Engineer: An exposed phenylalanine sits at the heart of this site on a putative ubiquitin-conjugating enzyme E2, and a 77-residue minibinder is modelled against it.

The target sequence is: MSEVIVPRSFRLLDELERGQKGNVSEGVSFGLESADDITLSNWSCTIFGQPGTVFENRIYSLTIFCDDNYPDSPPTVKFDTKIEMSCVDNCGRVIKNNLHILKNWNRNYTIETILISLRQEMLSSANKRLPQPNEGEVYSNN

The starting binder is: SKNEAFIEYLRRKNAQYLKGIRESEKPLEGYWLLREVVKILIGEYKDNPQVKKALEEMYEIVAKEEMEYIEKYVLNQ

The two are predicted to dock like this:
Amino acid sequence: MSEVIVPRSFRLLDELERGQKGNVSEGVSFGLESADDITLSNWSCTIFGQPGTVFENRIYSLTIFCDDNYPDSPPTVKFDTKIEMSCVDNCGRVIKNNLHILKNWNRNYTIETILISLRQEMLSSANKRLPQPNEGEVYSNN
Amino acid sequence: SKNEAFIEYLRRKNAQYLKGIRESEKPLEGYWLLREVVKILIGEYKDNPQVKKALEEMYEIVAKEEMEYIEKYVLNQ
């Protein structure tokens, strides 16, 4: 088969199908924030905290926004659940330059890849013992 | 041709998504979303008549399966 450029929407439909089938492992989940989002732009995601770290047994909700340039450019990533991590600012936004896969984005990376990478960052020496806010606290979105 | 390869890719993916929708817990939501996404793609390929025509055929396939589902499982009148 000759090389085919996959349209943004089919790439995101593939990601949606993967998240719906529950074939993901590694303590992450993802799906559309709203079932009627025909632009496939707003994603509701979850990361389960890494065992052996201060994040253990905690559930983190995130919003990922895929604009019209996704997957040629990375999406924006924001924690809804409060977290202290080296790659996350004080408003919950993931700092692109502080997460390798966002800094060095490749169009073959996916929402799942981002979530797995964030979960892996919990194991780093900078983060694994970093004091955390109270479990379940959320950022103010508005 | 490059258009033919792309059209075959699109048809294979449409069939894949339709199969997944038929096996899902909320087929109506799936059919609606796929039909609307294909409609967006039709607009994106307006300057490529061969691809646009194939996308329009894919839209009709999705719409027909959606309607058949409604008639069989929703209206049942």

Analyst: Nothing here comes from an assay; structures and binding effects alike are computed. That residue is target Phe10, and binder Leu10, Lys13, Tyr17 and Leu41 gather around it. The binder's second helix also covers a target loop carrying Ile38 and Leu40. Each variant is compared with the parent, the best binder so far.

Engineer: What does changing glutamate 71 to arginine do?

Analyst: It is predicted to weaken binding greatly. Neither side chain at this third-helix position keeps any contact with the target, so the contacts don't explain the loss.

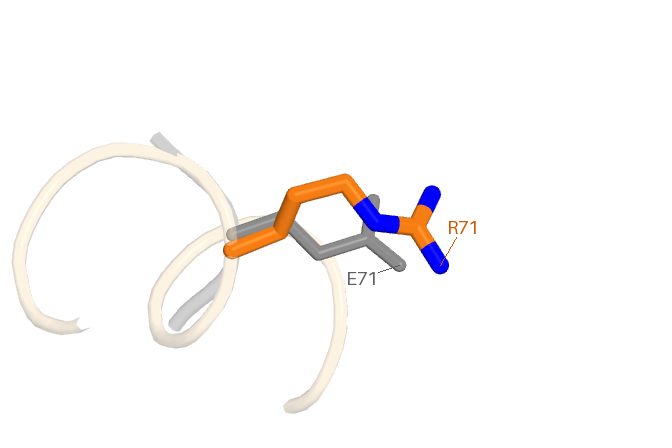
Glutamate 71 to arginine, old side chain gray and new orange, with target residues, blue in close-ups, too distant to appear. Here and below, any dashes link polar atoms that lie close in one sampled model; only those that persist from model to model count as bonds in the text.

Engineer: And leucine 10 to isoleucine with tyrosine 17 to arginine, in the first helix?

Analyst: The predicted effect is negative. Binder Ile10 only grazes target Phe10, where leucine packed. Arg17 forms a salt bridge with target Asp14 but loses tyrosine's packing there. Binder Lys13 also loses target Phe10, and binder Gln16 its hydrogen bond to target Glu17, though binder Tyr9 gains Phe10. Looser packing may be the cost, from either edit.

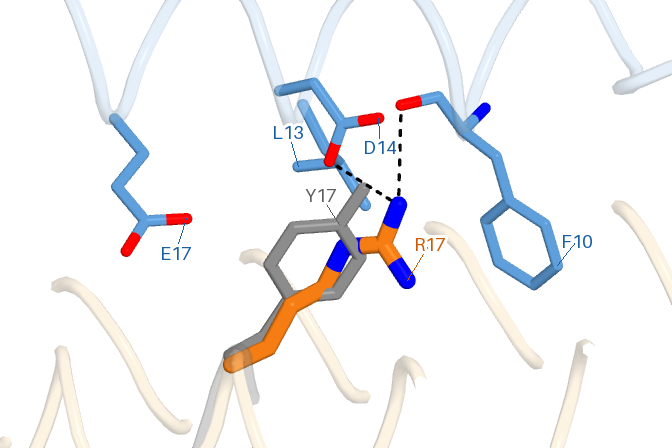
Tyrosine 17 to arginine, with target Phe10, Leu13, Asp14 and Glu17.

Engineer: What about alanine 5 to glutamate?

Analyst: That variant underperforms in silico. The first-helix alanine brushes target Met1 and Val4, whereas glutamate lies near target Glu3, so like charges probably repel.

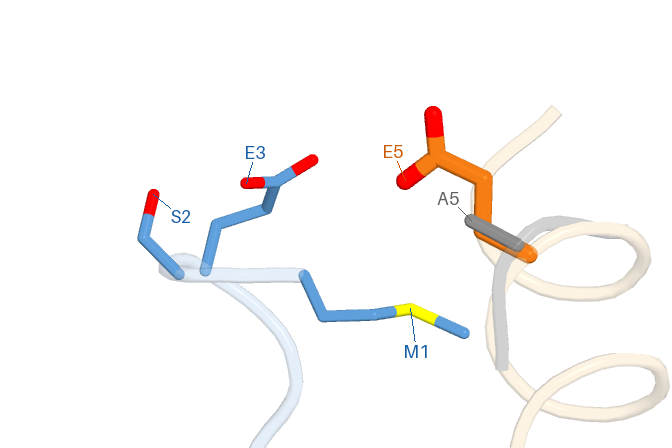
Alanine 5 to glutamate, with target Met1, Ser2 and Glu3.

Engineer: Tyrosine 17 to glutamine?

Analyst: It is expected to reduce affinity sharply. Tyrosine lies against target Phe10, Leu13 and Asp14, hydrogen-bonding to Asp14 and the Phe10 backbone. With glutamine the binder cannot be placed reliably, which suggests that a smaller polar group cannot replace the ring's broad surface.

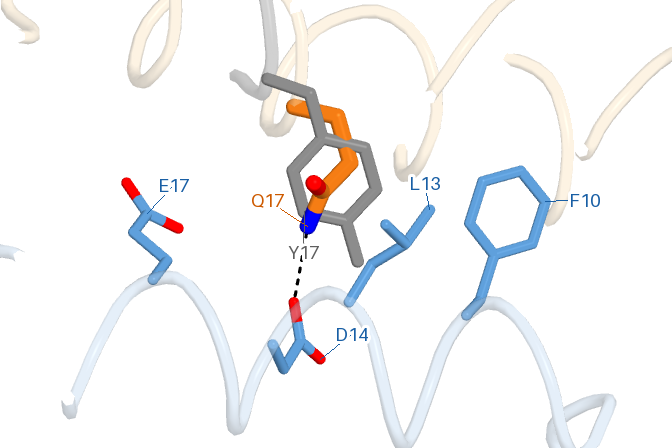
Tyrosine 17 to glutamine, with target Phe10, Leu13, Asp14 and Glu17.

Engineer: How does glycine 20 to lysine fare?

Analyst: The predicted effect is strongly negative. This first-helix glycine just reaches target Glu17. Lysine offers a complementary charge, yet the variant's placement is uncertain; perhaps a long side chain has no room.

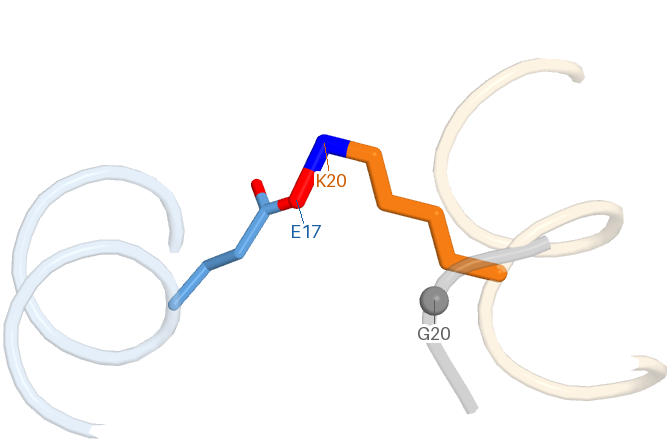
Glycine 20 to lysine, with target Glu17.

Engineer: In the second helix, leucine 34 to aspartate with tyrosine 45 to phenylalanine?

Analyst: Together they underperform badly in silico. The original residues lightly touch target Leu13 and Pro7, respectively, and the variant has no dependable bound arrangement. A charge beside a hydrophobic surface could be costly, but the edits aren't separated.

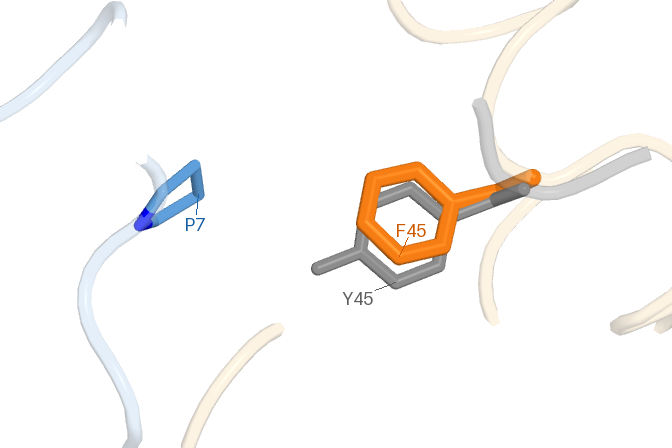
Tyrosine 45 to phenylalanine, laid onto the parent's pose, with target Pro7.

Engineer: Leucine 10 to methionine with leucine 41 to tyrosine?

Analyst: This pair is predicted to weaken binding greatly. Both leucines rest against target Phe10, and Leu41 also meets target Pro7. Crowding there is plausible, but the new contacts are too uncertain to read.

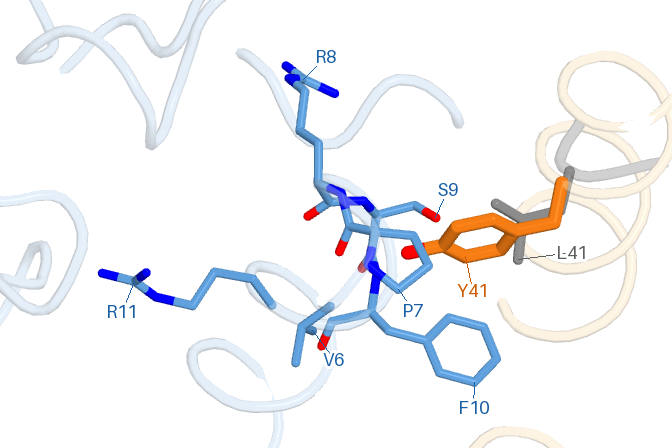
Leucine 41 to tyrosine, laid onto the parent's pose, with target Val6 through Arg11.

Engineer: Alanine 5 to glutamate again, now with glutamate 29 to serine?

Analyst: The predicted effect is strongly negative, with no trustworthy pose. In the parent, Glu29 on the second helix skims target Ala35. Since the edit at position 5 costs less alone, serine probably adds to the damage.

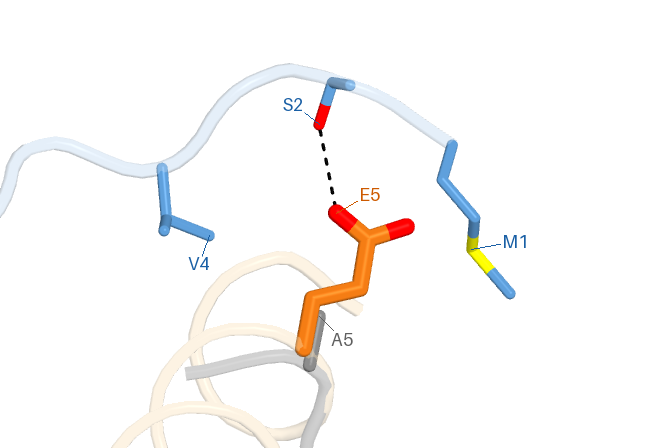
Alanine 5 to glutamate, with target Met1, Ser2 and Val4.

Engineer: What of glutamate 29 to aspartate with leucine 33 to isoleucine?

Analyst: They are expected to reduce affinity greatly. Aspartate skims target Ala35 as before. Binder Leu33 sits firmly against target Ile38 and Leu40, whereas isoleucine loses Ile38 and only brushes Leu40 and nearby target residues. Branching near the backbone may spoil the fit, though either edit could be responsible.

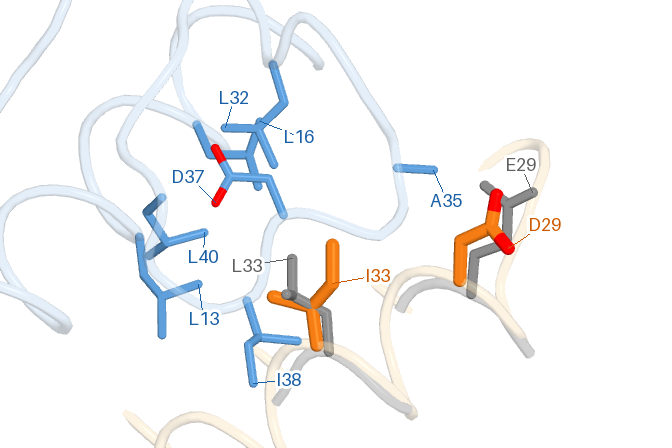
Leucine 33 to isoleucine and glutamate 29 to aspartate, with target residues including Ala35, Ile38 and Leu40.

Engineer: And leucine 10 to methionine alone?

Analyst: It is predicted to strengthen binding, and becomes the parent. Methionine keeps target Phe10 and reaches target Pro7, while binder Val38 gains packing against Phe10. A longer, flexible chain seems to fill this space better. That also points to tyrosine at 41 as the problem in the earlier pair, at least beside methionine.

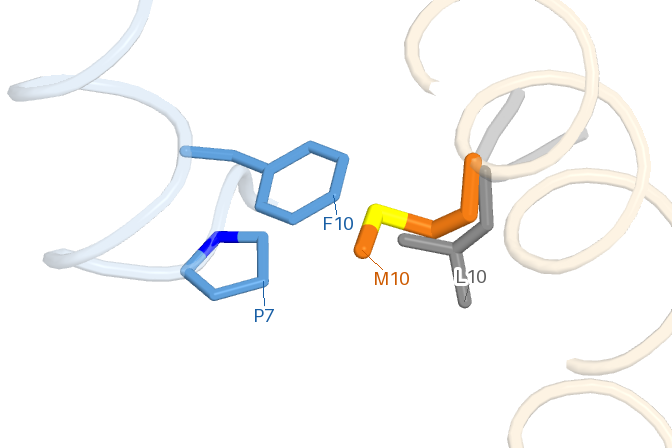
Leucine 10 to methionine, with target Pro7 and Phe10.

Engineer: On that parent, phenylalanine 6 to leucine?

Analyst: The predicted effect is about neutral, so the parent stays. Either first-helix side chain covers target Val4 and Pro7, suggesting the ring is dispensable. Other contacts trade off: binder Tyr9 gains target Phe10, for example, while binder Val37 and Val38 lose it.

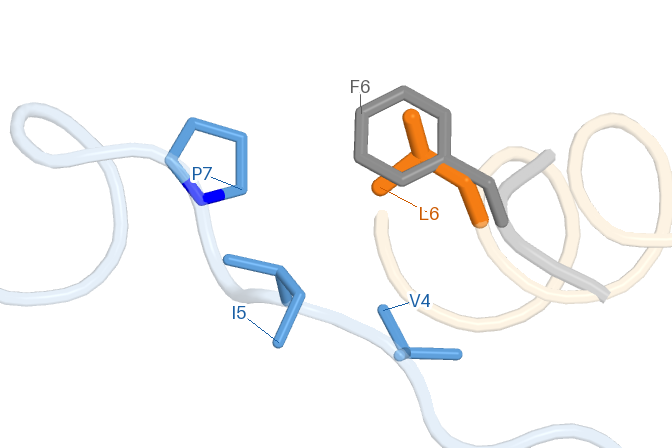
Phenylalanine 6 to leucine, with target Val4, Ile5 and Pro7.

Engineer: Lysine 13 to proline?

Analyst: In silico it underperforms severely. Lysine lays its chain along target Phe10 and forms a salt bridge with target Asp14. Proline lacks that reach and charge and probably distorts the first helix; no reliable complex emerges.

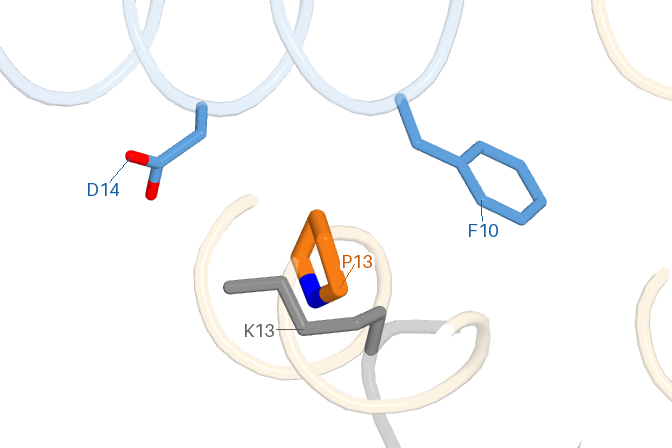
Lysine 13 to proline, with target Phe10 and Asp14.

Engineer: How about glutamate 29 to valine?

Analyst: That is predicted to weaken binding greatly, leaving the pose in doubt. Glutamate's faint touch on target Ala35 doesn't explain it. Valine, serine and aspartate all favor helices less than glutamate does, which may matter.

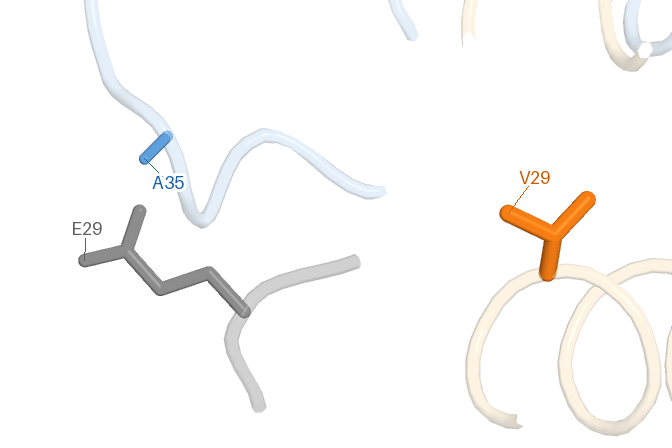
Glutamate 29 to valine, laid onto the parent's pose, with target Ala35.

Engineer: Valine 38 to glutamate?

Analyst: A large reduction in affinity is expected. This second-helix valine presses against target Phe10, and the variant cannot be positioned with confidence. Burying a charge against that ring is the likely penalty.

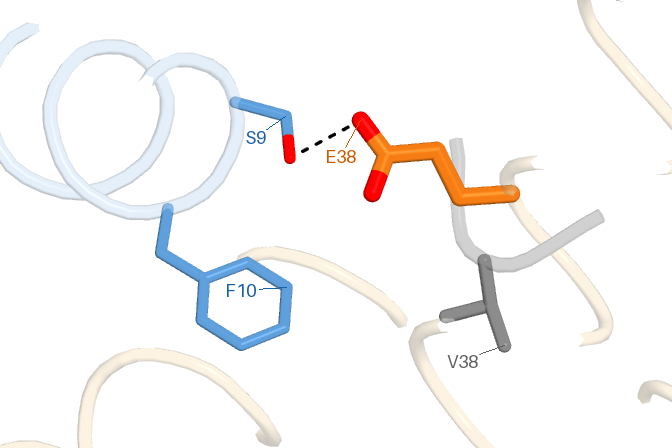
Valine 38 to glutamate, with target Ser9 and Phe10.

Engineer: What does leucine 33 to phenylalanine do?

Analyst: Its predicted effect is strongly negative. The ring keeps target Ile38 and Leu40 and adds target Leu13, Leu32, Asp36 and Asp37, but binder Val38 loses target Phe10. Despite the wider contact, its bulk may shift the helix away from the central ring.

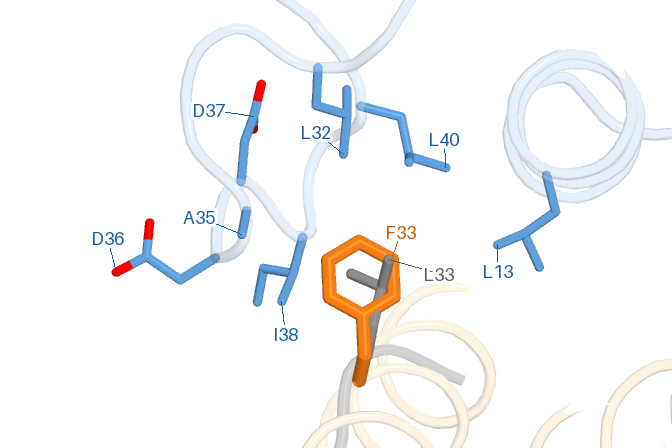
Leucine 33 to phenylalanine, with target residues including Leu13, Leu32, Ile38 and Leu40.

Engineer: And phenylalanine 6 to leucine with tyrosine 17 to phenylalanine?

Analyst: The pair is expected to enhance affinity, and both edits are kept. Binder Leu6 still covers target Val4 and Pro7. Phe17 gives up tyrosine's hydrogen bonds but stays against target Phe10, Leu13 and Asp14. Binder Gln16 gains a hydrogen bond to that aspartate, and binder Tyr9 trades target Val4 for Phe10, which binder Val37 loses. Since leucine alone is neutral, the gain probably involves removing the hydroxyl, a costly group to bury, though the edits may cooperate.

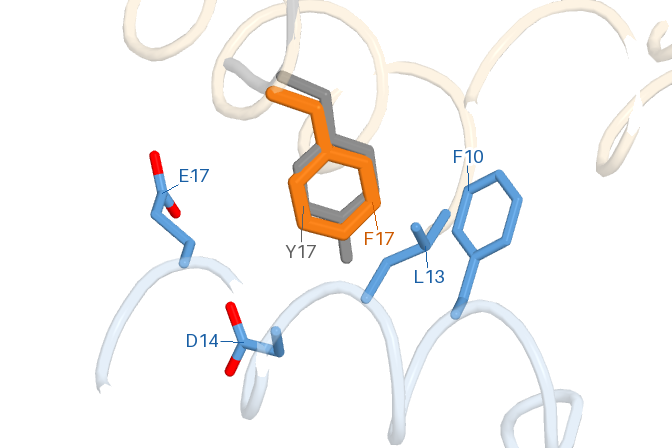
Tyrosine 17 to phenylalanine, with target Phe10, Leu13, Asp14 and Glu17.

Engineer: Which design is best overall?

Analyst: That one, carrying Leu6, Met10 and Phe17. It far outperforms the start in silico, with a confidently predicted interface.

Its sequence is: SKNEALIEYMRRKNAQFLKGIRESEKPLEGYWLLREVVKILIGEYKDNPQVKKALEEMYEIVAKEEMEYIEKYVLNQ

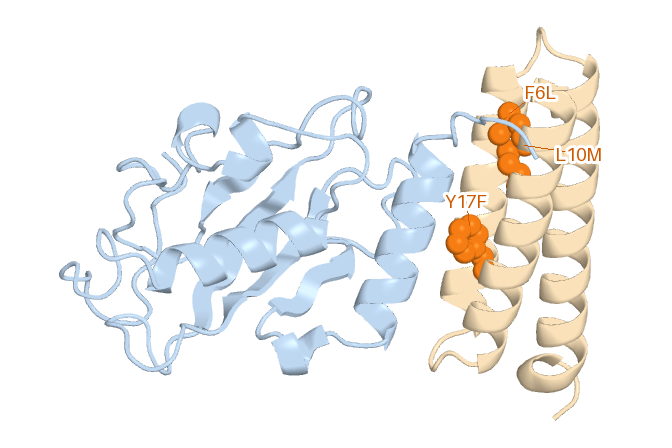
The whole final complex, target pale blue and binder pale orange, with side chains that differ from the start as orange spheres.

Engineer: So what does this target want from a binder?

Analyst: The predictions favor a hydrophobic collar around target Phe10, made of binder Tyr9, Met10, Phe17, Val38, Leu41 and the stem of Lys13. Position 10 does best with a flexible nonpolar chain and 17 with an aromatic ring, while 6 accepts leucine or phenylalanine. At the edge, binder Lys13 and Gln16 supply polar partners for target Asp14 and Glu17. Binder Trp32, Leu33, Glu36 and Ile40 cover target Ile38, with leucine the preferred shape at 33.

They disfavor acidic side chains at binder positions 5 and 38, proline at 13, lysine at 20, and extra bulk at 33 and probably 41. They also favor keeping binder Glu29 and Glu71, although these have little or no contact with the target.